Mutations in a minibinder designed against pyruvate phosphate dikinase

The starting design was an 84-residue minibinder set along one face of pyruvate phosphate dikinase (PpdK) from Nitrososphaerota, possibly a single domain of the enzyme. All structures and binding outcomes described here were computed, and none was measured in an experiment.

Target sequence: MEGYKVTIRLLDPPLHEFLPNPEELKEKMNKENDNSEKTKRVLDRARELAEINPMMGHRGVRVAITYPEIYKMQITAVFEAAAQLAKIKVNAKPQIMIPQVGSLAELNYIKSIYDDVKKQMQKKYNMKFKINFGTMLEVVRACLTSDELANTAEFFSFGTNDLTQAVFSFSREDAEGKFLPEYMEKELLETSPFQSIDVNGVGHLMRIGIKQGRDIKKDLEIGICGEHGGDPNSIKFCHSADVSYVSASPHRIPIAILAAAQAVIEQKKTKNQKIMLLSNTKIFIVKI

Starting design: MSDDDRHVVIDQDDLLNPNVVFPYEPGPHSLSLASSNSPASLLAVVIFNAAANGRPGLRPEDRRRVREALRREIRRIIVDDPDR

The binder's strand paired with target residues K5 to R9, and its first helix lay beside target L11 to F18. Its second helix ran along the target helix spanning M73 to I88, while its third reached target F18, L19, R45 and Y67. Each mutant was made from, and compared with, the best design so far, called the reference. All mutations are in the binder.

(1) I10L altered a strand residue that touched target V6 and formed backbone hydrogen bonds with T7 and R9. The mutant came out ahead in the prediction and became the reference. The leucine kept those bonds but rested against target I8 instead of V6. Moving the side-chain branch one carbon outward probably suited this hydrophobic spot.

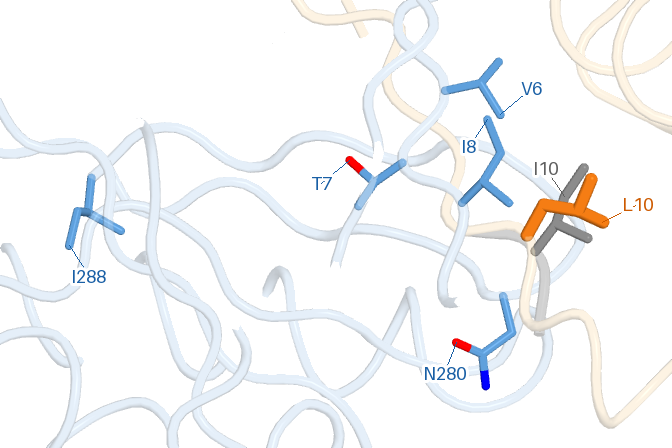
I10L near target V6, T7 and I8, with the old side chain in gray, the new one in orange and target residues in blue. In every panel, a dashed line is a polar contact in that particular model; a bond that most other predictions lack is treated as absent in the text.

(2) H7L and P23L were introduced together. Binder H7, in the strand, hydrogen-bonded to target T7 and touched K5, Y245 and I285, whereas P23, in a loop, had no lasting target contact. Predicted binding was greatly reduced, and both mutations were dropped. L7 retained none of the histidine's contacts, making only a backbone bond with target V286, and L23 stayed clear of the target. Losing the polar ring may have unsettled the strand, although the loss of proline's rigidity could also have contributed.

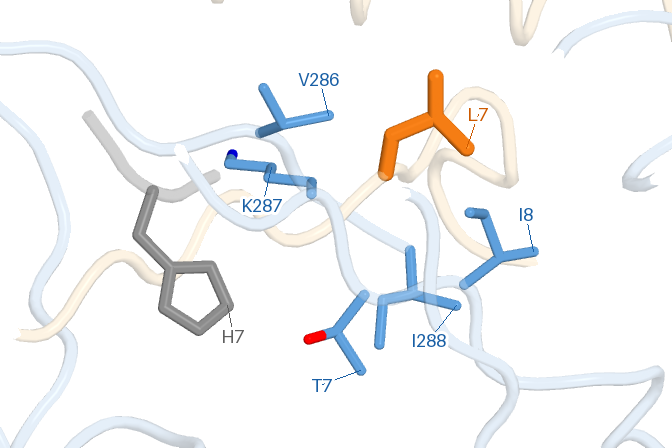
H7L near target T7, I8 and V286, with the old binder laid onto the new pose.

(3) R6V replaced the loop residue preceding the strand, which touched target Y4 and shared a backbone hydrogen bond with K5. This mutant fell behind in the prediction and was discarded. Valine still met target Y4, but the bond with K5 disappeared, suggesting that the short, branched residue loosened the start of the strand pairing.

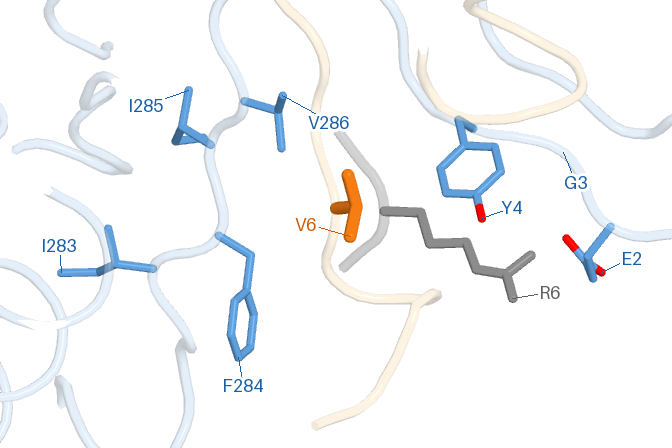
R6V near target E2, G3 and Y4.

(4) V8L lengthened a strand residue that contacted target V6 and paired through its backbone with K5 and T7. Predicted binding was essentially unchanged, so valine stayed. Leucine preserved these interactions and also reached target Y4. The position apparently accepted either aliphatic side chain while the backbone pairing held.

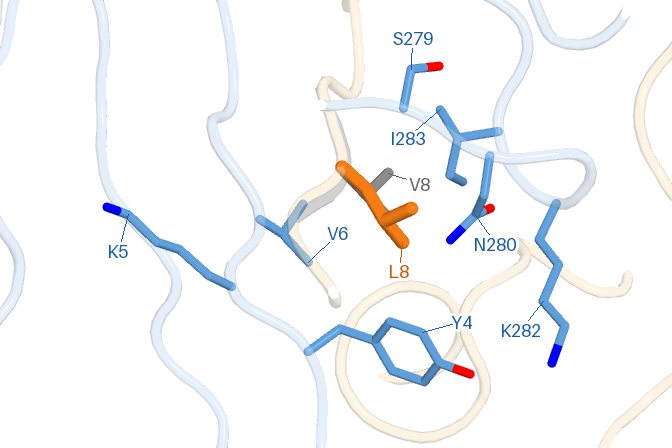
V8L near target Y4, K5 and V6.

(5) A51W enlarged a second-helix residue that lay against target L85 and made a backbone hydrogen bond with Y4. The prediction placed the mutant behind the reference, and it was set aside. Tryptophan kept both interactions, hydrogen-bonded to the backbone of target V6 and pressed against V6, V78, A81, A82 and P94. Further along the helix, binder P39 lost target M73. Despite its added contacts, the ring may have been too bulky to let the helix sit properly.

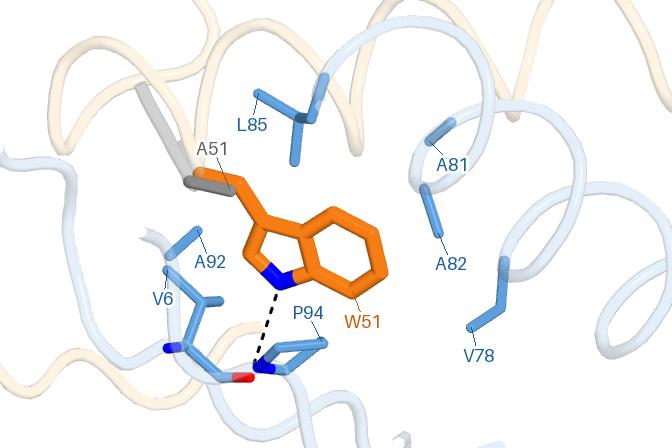
A51W among target V6, V78, A81, A82, L85 and P94.

(6) D13W replaced a first-helix aspartate that formed a salt bridge with target R9 and touched P13 and D12, bonding to the latter's backbone despite their like charges. Predicted binding was reduced, and the mutation was not kept. Tryptophan gave up the polar interactions and lay against target L11, P13 and F18, while binder Q12 and L16 both lost target L11. The large ring probably displaced its own neighbors from that patch.

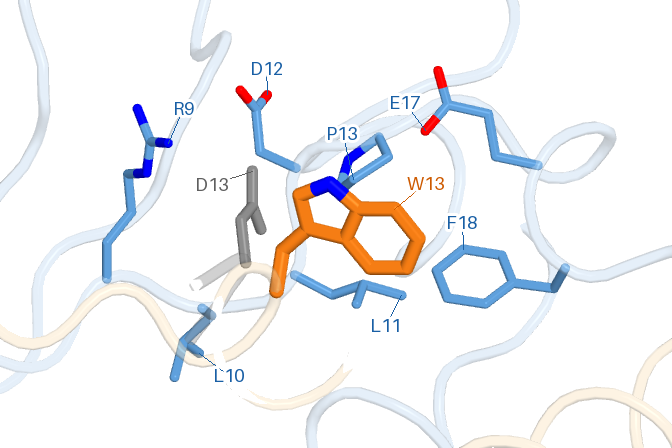
D13W near target R9, L11, D12, P13 and F18.

(7) F22L changed a loop residue with no persistent target contact. The mutant came out level in the prediction and was not adopted. Leucine reached target I288, but binder H29 lost target M1 and I88. These peripheral contacts seemed to count for little, or to cancel.

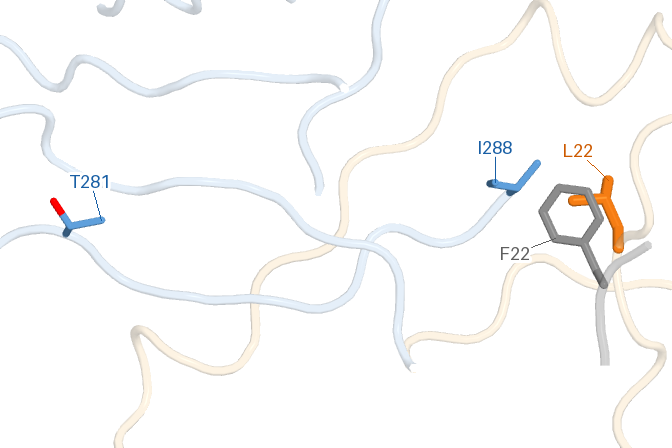
F22L near target T281 and I288.

(8) A40E was combined with I74T. Binder A40, in the second helix, only grazed target M73 and A77, and I74, in the third, rested on target F18 and I70. Predicted binding stayed about the same, and neither mutation was retained. E40 touched target M73 and T76, and T74 kept the isoleucine's partners, although binder I78 lost target L19 and Y67. Gains and losses may have offset each other.

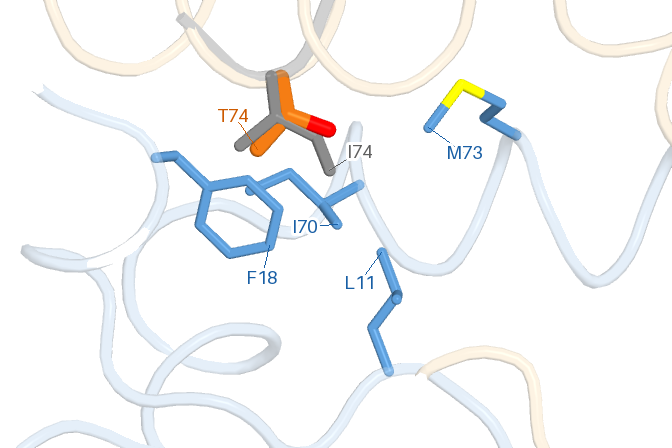
I74T near target F18, I70 and M73.

(9) Q12L was paired with A40R. Binder Q12, in the first helix, touched target I8, R9 and L11, hydrogen-bonded to Q74 and shared a backbone bond with R9; A40 hardly reached the target. Predicted binding improved, and this mutant, still carrying I10L, became the reference. L12 kept the backbone bond and nestled among target I8, L10, L11 and Q74. R40 lay along target T76 and A77 and formed a salt bridge with E80. Leucine plausibly suited the largely nonpolar pocket, and arginine complemented a charge that glutamate could not, but neither was tested alone.

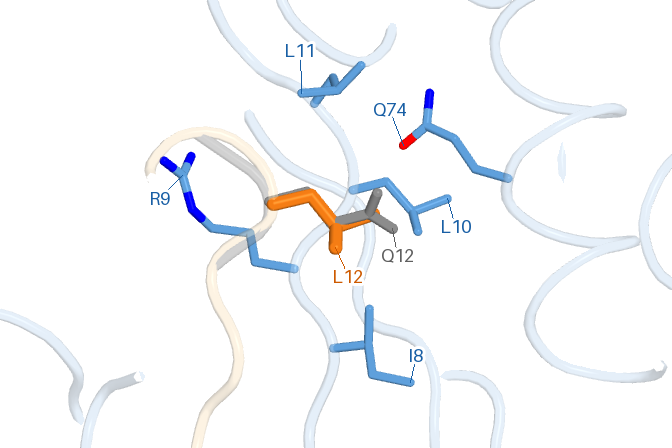
Q12L among target I8, R9, L10, L11 and Q74.

(10) D13S and D83P altered, respectively, the aspartate bridging to target R9 and a tail residue with no regular target contact. The prediction showed no real change, and the reference stood. Serine lost the salt bridge but kept the bond to the backbone of target D12 and the contact with P13; P83 remained free. Removing repulsion from target D12 may have compensated for the bridge. This also suggested that D13W had suffered from more than lost charge.

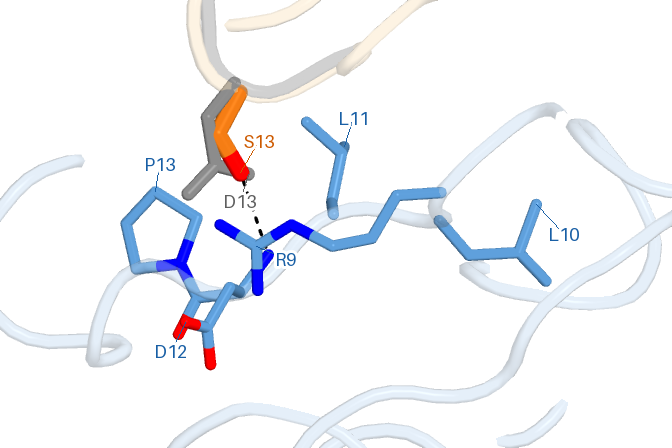
D13S near target R9, D12 and P13.

(11) V9F was combined with the tail mutation D83P. Binder V9, in the strand, touched target C225 and formed backbone bonds with V286 and I288. The mutant drew level with the reference in the prediction and was not kept. Phenylalanine preserved these interactions and added target T7, R9, M97 and K287. P83 made no steady contact, and its neighbor R84 lost target Y67 and the salt bridge with E69, possibly offsetting any gain.

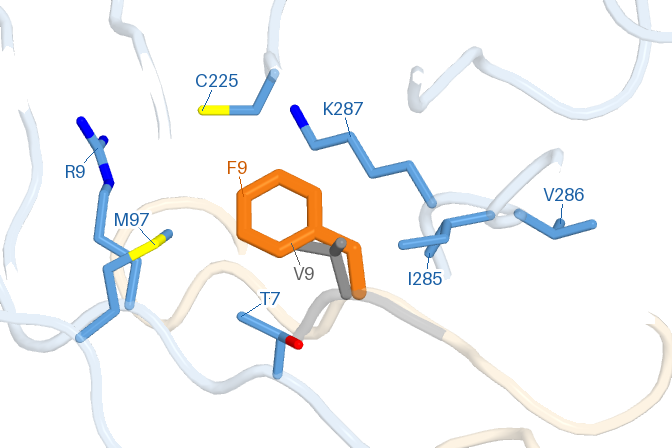
V9F near target T7, R9, M97, C225 and K287.

(12) V9F, at the valine beside target C225, was joined by A51L, at the alanine beside target L85. Predicted binding was about unchanged, and both were left out. F9 reached target T7, R9 and M97 but lost its backbone bonds with V286 and I288. L51 added target V6, A92 and P94, while binder I47 lost target I8. Leucine appeared easier to accommodate than tryptophan, though V9F complicated the comparison.

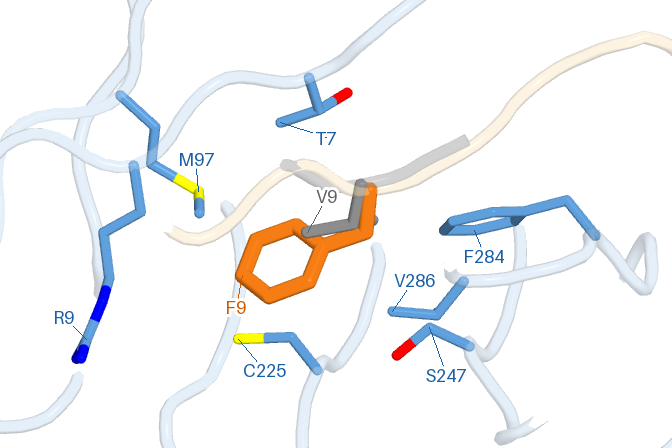
V9F near target T7, R9, M97, C225 and V286.

(13) F48Y added a hydroxyl to the second-helix ring lying on target Q84, L85 and I88. It made no appreciable difference to predicted binding, so phenylalanine remained. Tyrosine met the same residues without forming a hydrogen bond, suggesting that the ring supplied the useful contact.

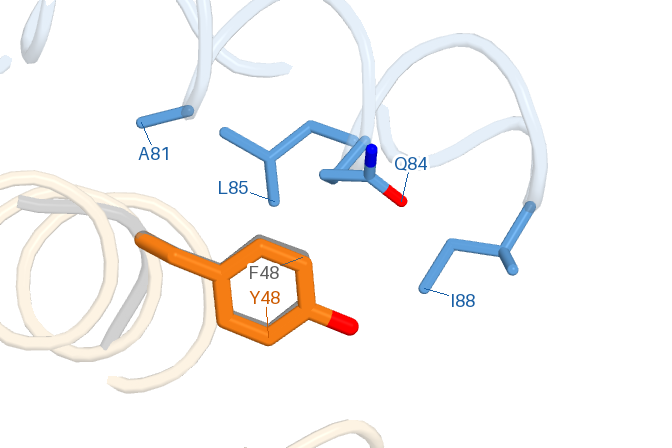
F48Y near target Q84, L85 and I88.

(14) R59P changed a loop residue that stood clear of the target. The mutant came out neither ahead nor behind in the prediction and was not adopted. Proline likewise found no partner, and any stiffening of the loop brought no evident benefit.

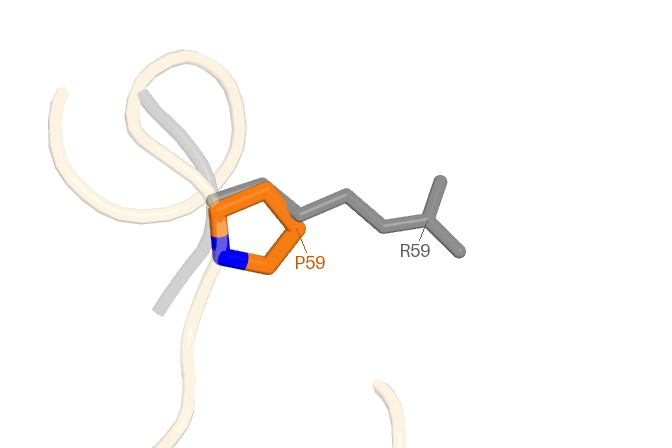
R59P, with no target residue close enough to be drawn.

(15) V9F and D13S together replaced the valine touching target C225 and the aspartate bridging to target R9. Predicted binding again held steady, leaving the reference in place. F9 spread over target T7, R9, M97 and K287, and S13 kept its bond to target D12. The salt bridges from binder 13 to target R9 and from binder D11 to target K287 were lost, so added packing may merely have replaced charge pairing.

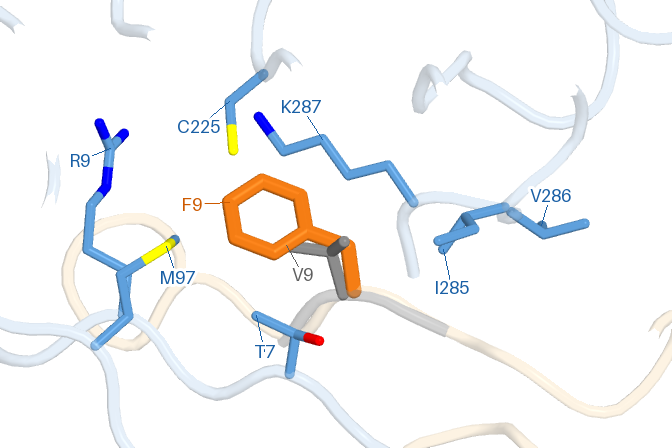
V9F near target T7, R9, M97, C225 and K287.

The best design overall was mutant 9, which carried I10L, Q12L and A40R and came out ahead of the start, with a confidently predicted interface.

Final design: MSDDDRHVVLDLDDLLNPNVVFPYEPGPHSLSLASSNSPRSLLAVVIFNAAANGRPGLRPEDRRRVREALRREIRRIIVDDPDR

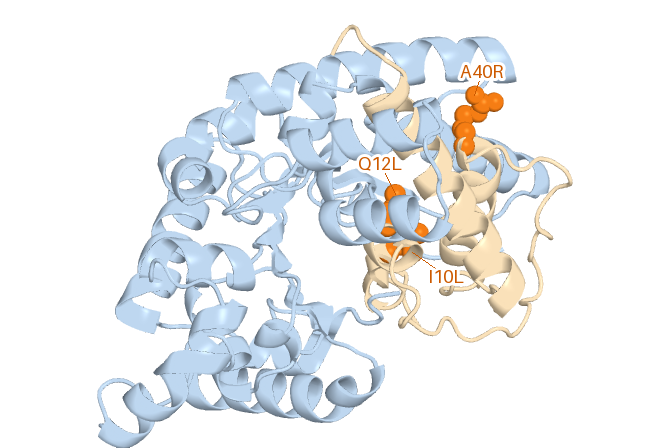
The whole final complex, with the target in pale blue, the binder in pale orange and side chains differing from the start as orange spheres.

The predictions favored a binder strand paired with target K5 to R9, keeping R6 and probably H7, with an aliphatic residue at 8 and leucine at 10. Binder L12 in the pocket by target I8 and L11 and binder R40 opposite target E80 were favored as a pair. Hydrophobic helix residues supplied much of the remaining interface: binder F48 accepted either aromatic tried, whereas L43, I47, I77 and I78 went untested. The predictions favored a small polar residue at binder 13 and a small or medium nonpolar one at 51. They argued against tryptophan at either site, valine at 6 and the H7L and P23L combination, and extra contacts alone did not reliably improve predicted binding.